How a two-stranded grip and a small helix meet the surface of a Streptomyces dioxygenase

The surface covered by this binder is built around strands of the target's β-sheet. It offers exposed backbone for pairing, a greasy patch of leucines, valines and tyrosines, and an acidic stretch beside them. The target is a TauD/TfdA family dioxygenase from Streptomyces, possibly one domain of the full protein. Enzymes of this family typically use iron and 2-oxoglutarate to oxidize small molecules. The binder is a minibinder of 85 residues. Every structure and every outcome described here was computed, not measured in a laboratory, so whether any of these designs really binds is unknown.

Target sequence: VPKTGKFWHADYQFMPDPFGLTLIYPQVIPEKNRGTYFIDMGRAYERLSEELRAAVRGTRCRHSVRKYFKIRPQDVYRPLSEIIEEVETRTPPVVRPTAFTHPMTGETVLYVSEGFTVGIEGRDGEPLEGKLLDRLFEATGQLDDTFAHEGIHLQSFEQGDLLVWDNRSLIHRARHTTTPEPTVSYRVTVHDERALYDGMRAA

Starting binder sequence: GKSAVIEFDKPWDNGLLRFKFEDGELRLVDDDDDDDVSSIDIDLAEFLKNAKATLSRVKSSDGSTDWLLTIESDDITLQIRFRAR

Here is the predicted structure of the unmutated complex.
């Protein structure tokens, strides 16, 4: 049974034209201090070893919802391979540069997440499976289940907070407790006028 | 319709912004600048319920470039402007 909400991701990273910012206005906040973990992937790119930075230059990553799609009640009795094929037909994987220049800030961001990034390929399209992508997840703190990695920031929620974050530069994952508590938030997707990276829409 | 423009003179340098909305005031939460407060006379929860939002870059007459977050709901427009890095 997949665990819901406990994976690193950027919102809509698997979509052809992902939106730029997420805006959250919490209304009901659990009594225990819950929050969201963030990693700044521009800063994570800067912290990569020279070896890893060189290894990702010119590579591209494939992003898919296949690992964390929502299982619906009507799916319970169906083979998993059939459901995944249907999901990937409806929402095909997208391919993006592993690192790109942020069109708003000019910083280089490392565009990978443990939740949605499912493959990495070289300049000639050859798969670079397993080791390189895993090394990126490790180096950026995405495999640290203690959340002690220097790149991880925990943002608490307080009454009256309005949070806005950039899905190009940040990945995030929810901090959950094992005890269910009511939560209510308003969420606004912020669509920006620029493509994810310069040249994305060029013919 | 009603419109308001709120400007913050700090650059957005870490990809995450936290505002506090209390008693009709929207404040950018920052350890070192209490001047980043603006009054808005709206029910923010109701305003955001059906809002649409876009992000654009806006050039100033002095050649600088800002981020402009435009949020619209019903006949109300709220714009929040920050400097680009």
């Amino acid at each position: 049974v997949p665990k819901t909400g406990k994976f690193w991701h950027a919102d809509y990273q698997f979509m052809p034209d992902p939106f730029g910012l997420t805006l959250i206005y919490p209304q009901v906040i659990p009594e225990k201090n819950r929050g969201t973990y963030f990693i700044d992937m521009g800063r994570a790119y800067e912290r990569l070893s020279e070896e890893l930075r060189a290894a990702v230059r010119g590579t591209r990553c494939r992003h898919s919802v296949r690992k964390y799609f929502k299982i619906r009640p009507q799916d319970v009795y169906r083979p998993l391979s059939e459901i995944i094929e249907e999901v990937e037909t409806r929402t095909p994987p997208v391919v993006r540069p592993t690192a790109f220049t942020h069109p708003m800030t000019g910083e280089t961001v490392l565009y990978v997440s443990e939740g949605f990034t499912v493959g990495i390929e070289g300049r000639d399209g050859e798969p670079l499976e397993g080791k390189l992508l895993d090394r990126l997840f490790e180096a950026t703190g995405q495999l640290d289940d203690t959340f002690a990695h220097e790149g991880i920031h925990l943002q608490s929620f307080e009454q009256g907070d309005l949070l806005v974050w950039d899905n190009r530069s940040l990945i995030h994952r929810a901090r959950h407790t094992t005890t269910p508590e009511p939560t209510v938030s308003y969420r606004v997707t912020v669509h920006d006028e620029r493509a994810l990276y310069d040249g994305m829409r060029a013919a | 319709g009603k419109s308001a423009v709120i400007e913050f003179d700090k650059p957005w340098d870490n990809g995450l912004l936290r505002f506090k909305f209390e008693d009709g005031e929207l404040r950018l939460v920052d350890d070192d600048d209490d001047d980043d407060v603006s009054s808005i006379d709206i029910d923010l929860a109701e305003f955001l319920k059906n809002a649409k939002a876009t992000l654009s870059r806006v050039k100033s007459s002095d050649g600088s470039t800002d981020w402009l977050l435009t949020i619209e709901s019903d006949d109300i427009t709220l714009q929040i402007r920050f400097r680009a890095r």

In the starting model, the binder gripped the target with two strands and a helix. Along one binder strand, the backbones of L17, F19 and F21 hydrogen-bonded with the target's V164, L162 and G160. The side chains of R18 and K20 formed salt bridges with the target's E158 and D161, while L16 sat against F38, Q155 and W165. Along a second binder strand, the backbones of A53 and L55 bonded with the target's H191 and E193. Between these, the binder's helix laid L44, A45 and L48 over the target's L23, Y25, Y186 and V188. The mutations below were tried in turn, each on the current lead, which at first was this starting design.

The first mutant carried A53N. In the computed complex, this mutation rendered the binder far less sticky toward the target than the current lead. Binder residue A53 sits on the strand beside the target's V190, where its backbone bonded with H191. N53 still touched V190, and its side chain reached the backbone of T189, but the backbone bond with H191 was gone, as was L55's. Asparagine is larger than alanine, and perhaps this spot has little room. The starting design remained the lead.

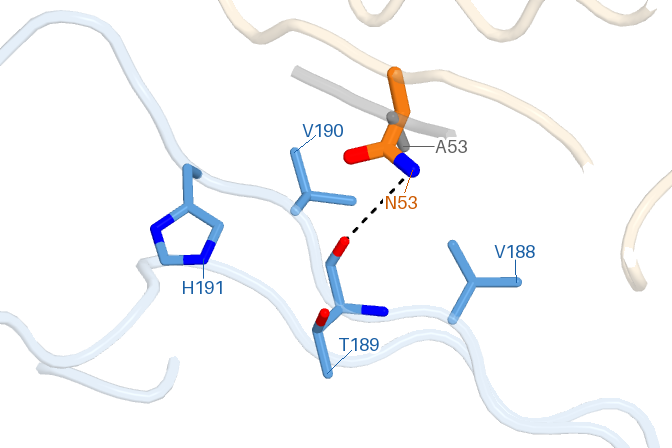
Binder mutation A53N beside target residues V188, T189, V190 and H191, with the old side chain in gray, the new one in orange and the target in blue. In every panel, a dashed line is a polar contact in that particular model; the text goes by what most predictions agree on, which may be fewer bonds.

The next mutant combined L16K, L48W and L55R. Its predicted interface score was likely far worse than that of the current lead. All three leucines had faced greasy target residues: L16 met F38 and W165, L48 met L23, Y25 and V188, and L55 met L21 and M104. The model gave no dependable placement for the replacements, so their new contacts cannot be read. Placing charged lysine and arginine among greasy neighbors is a plausible cost, but the three changes were never separated. The lead did not change.

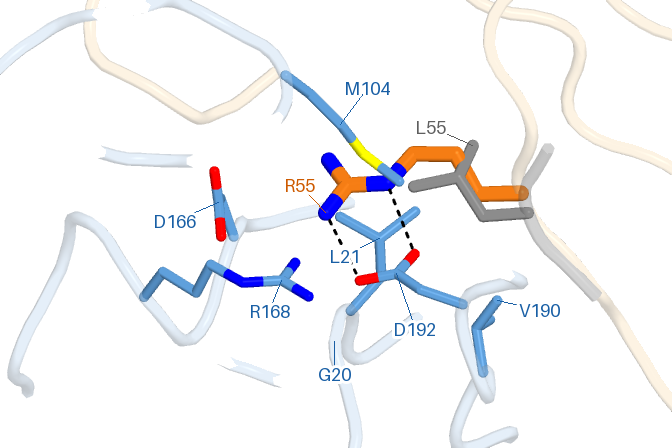
Binder mutation L55R, shown with target residues G20, L21, M104, D166, R168, V190 and D192.

Then came A53F. According to the structural model, it strongly decreased binding to the target relative to the current lead. F53 touched V188 as well as V190, so it gained greasy contact. In exchange, the backbone bond between position 53 and the target's H191 disappeared, and L55 lost its backbone bonds with H191 and E193. The large ring may have been too bulky for a place held by alanine. A new salt bridge from the binder's R85 to D40 did not rescue the prediction, and the starting design stayed in front.

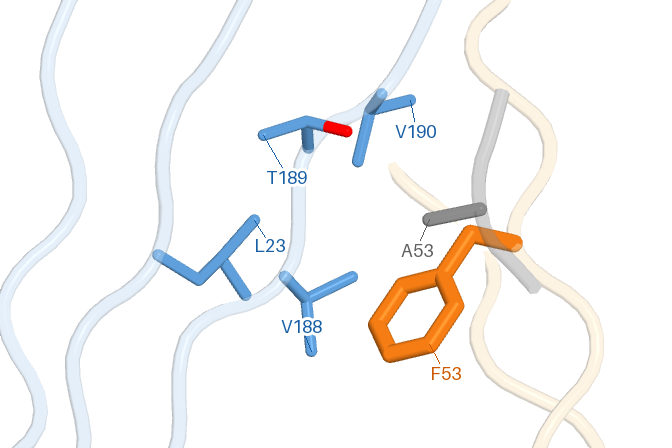
Binder mutation A53F, with target residues L23, V188, T189 and V190.

The following mutant carried F47L. The model rendered this binder stickier toward the target than the current lead. F47 lies on the helix but had no steady contact with the target, and neither did L47. Nearby, L48 picked up the target's Y186 while A45 let go of it. That exchange does not explain the gain, and the contacts offer no clear reason. F47L was carried forward, making this mutant the current lead.

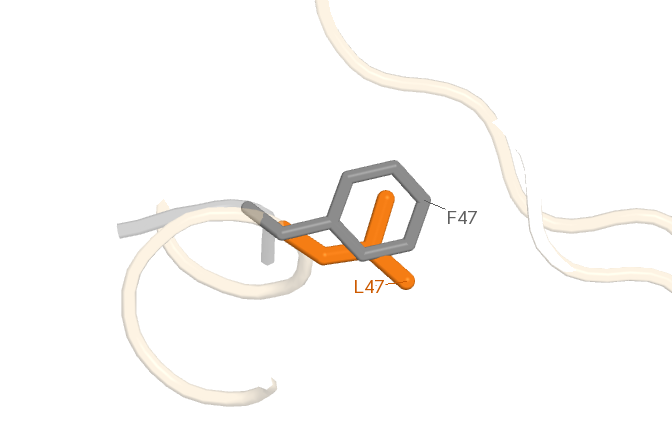
Binder mutation F47L on the helix, with no target residue close enough to be drawn.

W12M was tried on that lead. Its predicted interface score was likely about equal to that of the current lead. W12 sits in a loop, where it leaned on the target's L21, V164 and D166. M12 kept L21 and V164 and touched W165 in place of D166. Methionine is smaller than tryptophan but still greasy, which may be why the swap was tolerated. It was not carried forward.

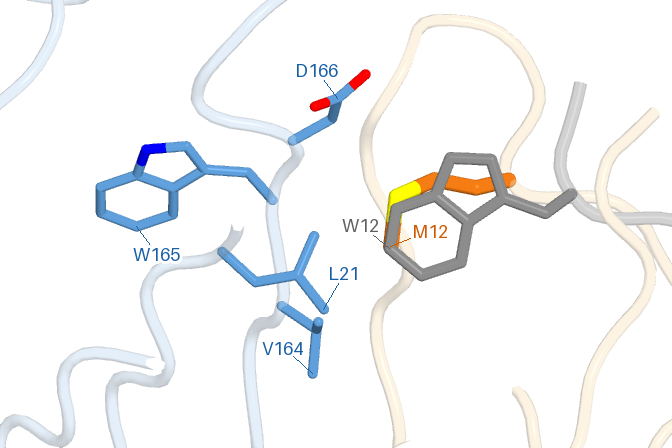
Binder mutation W12M, with target residues L21, V164, W165 and D166.

Another mutant joined A4S, A53P and S56T. According to the structural model, the set decreased binding to the target relative to the current lead. Position 4 had no steady target contact before or after. S56 had only grazed the target's E193, and T56 lost even that. P53 reached V188 and V190, but the backbone bonds from positions 53 and 55 to H191 vanished. Proline is generally poorly suited to backbone pairing in a strand, a likely but unisolated contributor. The F47L design stayed as lead.

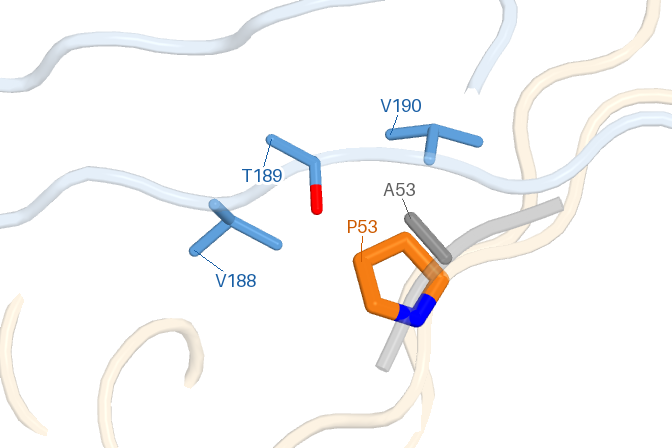
Binder mutation A53P, with target residues V188, T189 and V190.

The next mutant carried I71L. In the computed complex, it rendered the binder no more or less sticky toward the target, within the prediction's resolution. I71, on a strand, had made slight contact with the target's L23, and L71 rested on it more firmly. The two side chains are equally greasy and similar in size, which fits the small effect. Elsewhere, R18 lost its salt bridges with the target's E158 and D161, without a visible net penalty. The lead was unchanged.

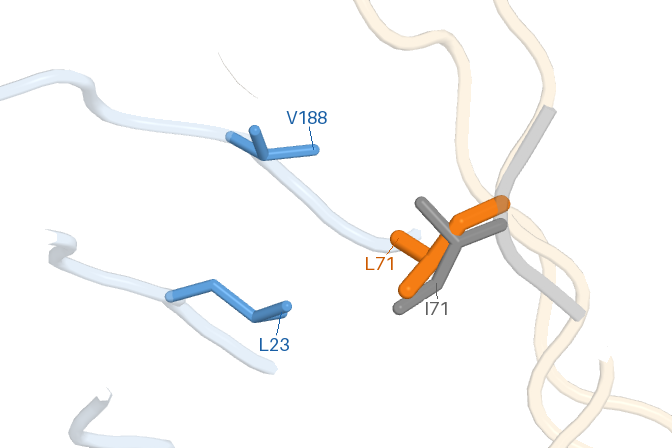
Binder mutation I71L, with target residues L23 and V188.

K49R followed. Its predicted interface score was likely about the same as that of the current lead. K49 lies on the helix and rested against the target's Y186. R49 kept that contact and added a hydrogen bond to the tyrosine. Both side chains are long and positively charged, so a modest effect is unsurprising. The mutation was not carried forward.

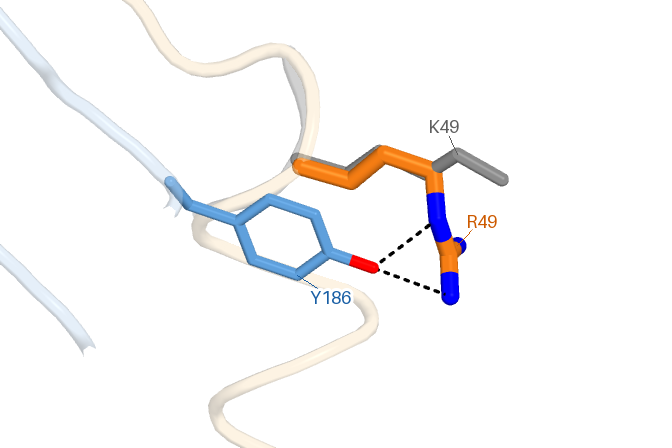
Binder mutation K49R, with target residue Y186.

The next mutant held L69I. According to the structural model, it left binding to the target essentially unaffected relative to the current lead. L69 sits on a strand and had touched the target's V190, whereas I69 touched L21 instead. The helix residue L48 also gained contact with V188. One greasy side chain replaced another of similar size, a likely reason for the near tie. The lead held its place.

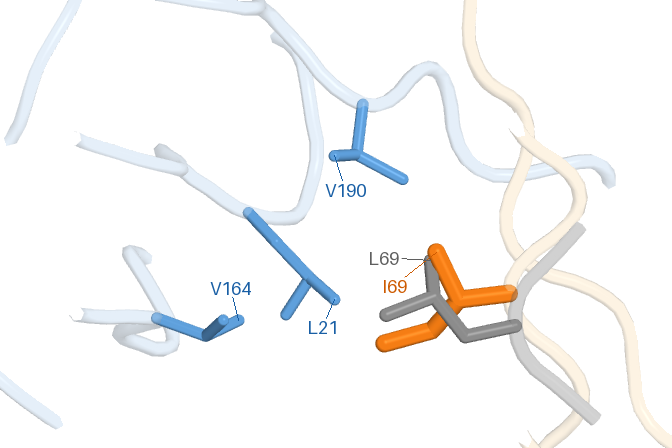
Binder mutation L69I, with target residues L21, V164 and V190.

N14S was next. The model rendered this binder about as sticky toward the target as the current lead. N14, in a loop, had only brushed the target's D40 and L170. S14 had no steady target contact at all. With so little contact to lose, little change might be expected. N14 stayed in the lead.

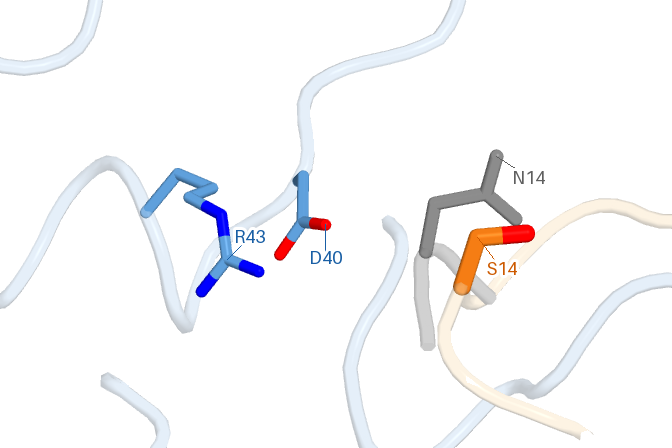
Binder mutation N14S, with target residues D40 and R43.

A mutant with A53M came next. Its predicted interface score was likely far worse than that of the current lead. M53 reached the target's L23, V188 and V190, and it kept the backbone bond with H191. On paper it gained contact and lost none, so the listed contacts do not explain the drop. The side chain's size remains a reasonable suspicion, since methionine is much longer than alanine. The lead stood.

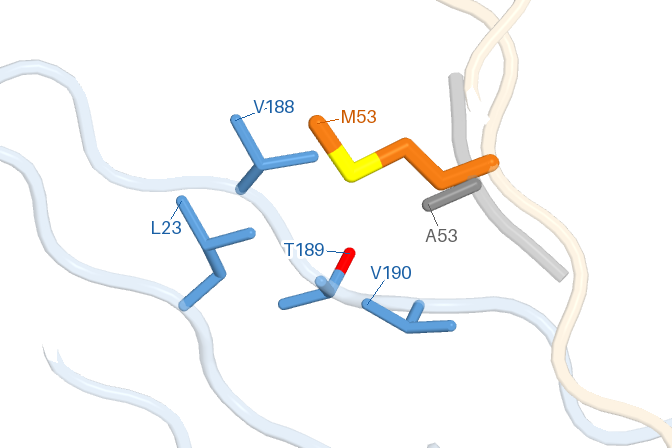
Binder mutation A53M, with target residues L23, V188, T189 and V190.

L16M was then tried. According to the structural model, it left binding to the target about where the current lead had it. L16 had touched the target's F38 and W165. M16 kept both and added Q155 and L170, while the binder's N14 gained contact with T105 and a hydrogen bond to E107. Those additions brought no clear predicted benefit. Methionine, like leucine, is greasy and flexible enough to be a plausible substitute. L16 was retained.

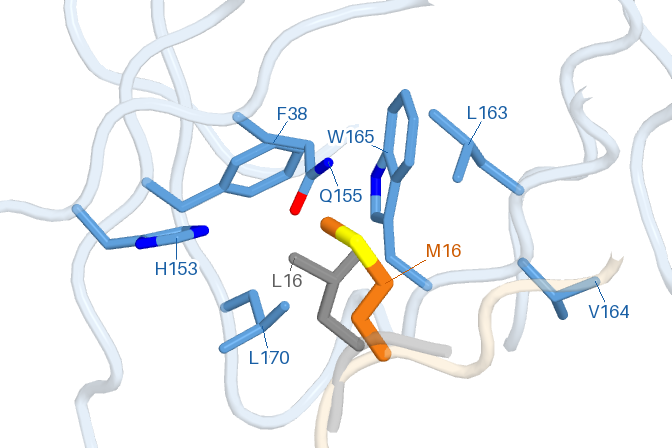
Binder mutation L16M, with target residues F38, H153, Q155, L163, V164, W165 and L170.

K49S came next. In the computed complex, it rendered the binder no more or less sticky toward the target than the current lead, to a close approximation. S49 is short and uncharged, yet it still touched the target's Y186 as K49 had. This suggests that the lysine's charge and length contributed little to the prediction. The lead kept K49.

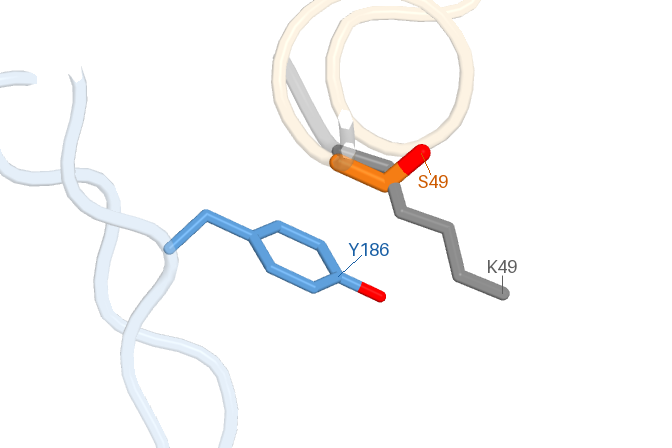
Binder mutation K49S, with target residue Y186.

The following mutant combined L16F, L44Y and K49R. Its predicted interface score was likely far worse than that of the current lead. F16 touched more of the target than L16 had, adding Q155, L163 and L170 to F38 and W165. Y44 stayed against Y25, and R49 stayed on Y186 with an added hydrogen bond. K20 lost its side-chain bond to the backbone of Q159. K49R alone had been nearly neutral, so suspicion falls on the larger aromatic side chains at 16 and 44, though these were not separated. None was carried forward.

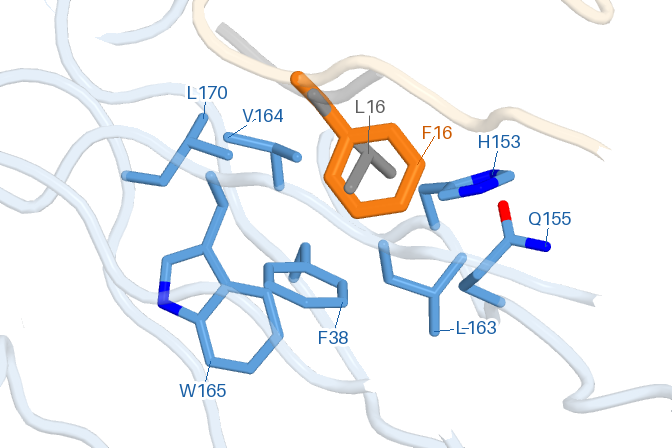
Binder mutation L16F, with target residues F38, H153, Q155, L163, V164, W165 and L170.

L55V was tested next. According to the structural model, it left binding to the target roughly unaffected relative to the current lead. V55 kept the contacts with the target's L21 and D192, added V190, and preserved the backbone bonds with H191 and E193. Valine is a little smaller but equally at home among greasy neighbors, which fits the near tie. L55 stayed in the lead.

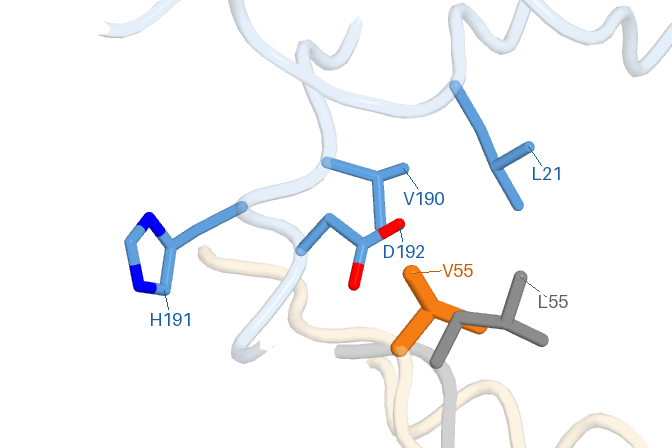
Binder mutation L55V, with target residues L21, V190, H191 and D192.

Another mutant joined F21M, L48Y and A53V. The model rendered this binder far less sticky toward the target than the current lead. Before the change, F21's backbone bonded with the target's G160, L48 covered L23, Y25 and Y186, and A53 touched V190 while bonding with H191. The new side chains could not be placed dependably, so the cause cannot be read from contacts. Valine is larger than the alanine it replaced at 53, but its share of the loss is unknown. The lead remained.

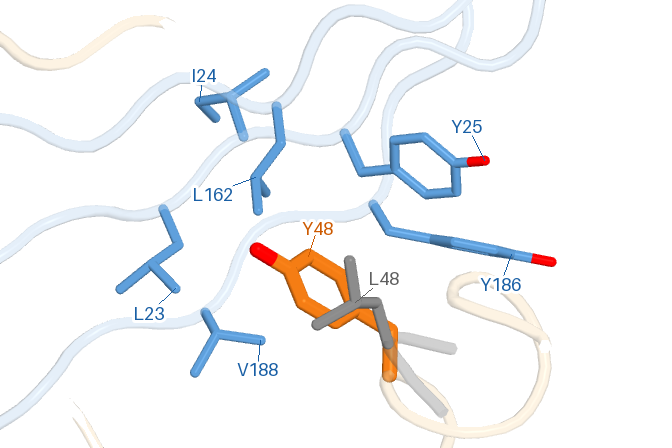
Binder mutation L48Y, with target residues L23, I24, Y25, L162, Y186 and V188.

The next mutant carried L17F. Its predicted interface score was likely about equal to that of the current lead. L17 met the target through its backbone, which bonded with V164, and F17 kept that bond. No target contact was listed for either side chain, a likely reason the exchange mattered little. L17 was kept.

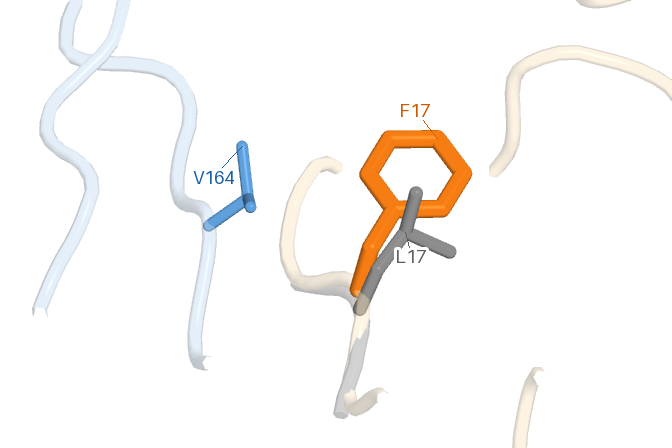
Binder mutation L17F, with target residue V164.

The next mutant combined K49R, A53G and W67N. According to the structural model, the set increased binding to the target relative to the current lead. G53 gave up the side-chain contact with V190, but its backbone bonded with T189 as well as H191. R49 stayed on Y186, and N67 only grazed M104, where W67 had rested. R57 also gained a salt bridge with D192. K49R alone had been nearly neutral, and A53G and W67N were not separated, so the gain belongs to the set. All three mutations were carried forward with F47L.

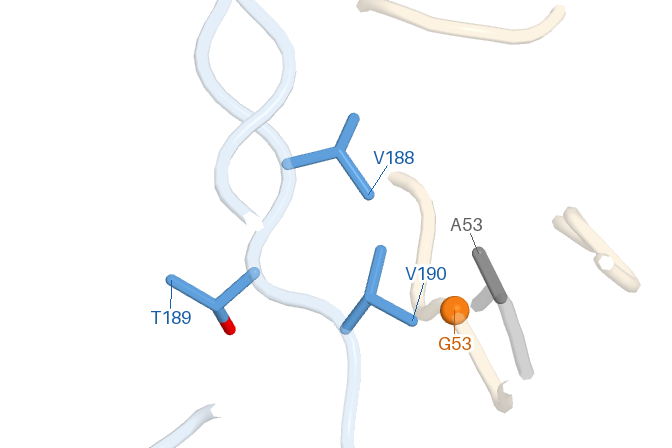
Binder mutation A53G, with target residues V188, T189 and V190.

That mutant was the overall best, predicted to bind better than the starting design. It differs from the start by F47L, K49R, A53G and W67N.

Final binder sequence: GKSAVIEFDKPWDNGLLRFKFEDGELRLVDDDDDDDVSSIDIDLAELLRNAKGTLSRVKSSDGSTDNLLTIESDDITLQIRFRAR

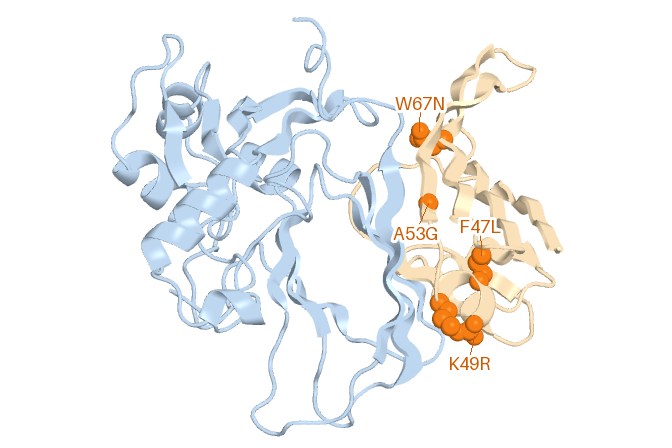
The whole final complex, with the target in pale blue, the binder in pale orange, and the side chains that differ from the start as orange spheres.

What does this target want from a binder? The predictions favor two strands whose backbones pair with it, one along G160, L162 and V164 and the other along T189, H191 and E193. On the second strand, position 53 looks best kept very small. Asparagine, phenylalanine and methionine each fared far worse there, and sets containing proline or valine also lost. Glycine appeared in the improved set, though its own share is unproven. Extra contact at this position was no guide to success.

Around the strands, the predictions favor greasy side chains of moderate size. Leucine or methionine served at 16, facing F38 and W165, and leucine or valine served at 55, facing L21. Charge at those two positions, and phenylalanine at 16, appeared only in losing sets, so they are best treated as risks rather than proven faults. Leucine at 48 suits the patch formed by Y25, Y186 and V188, and both sets that replaced it with a larger aromatic did far worse, again without isolating the cause. On the acidic stretch, positive R18 and K20 are a sensible match for E158 and D161, although neither was mutated.

Other positions look forgiving. Position 49 accepted lysine, arginine or serine against Y186, and single conservative swaps at 12, 69 and 71 changed little. F47L is a reminder that a residue with no steady target contact can still shift the prediction.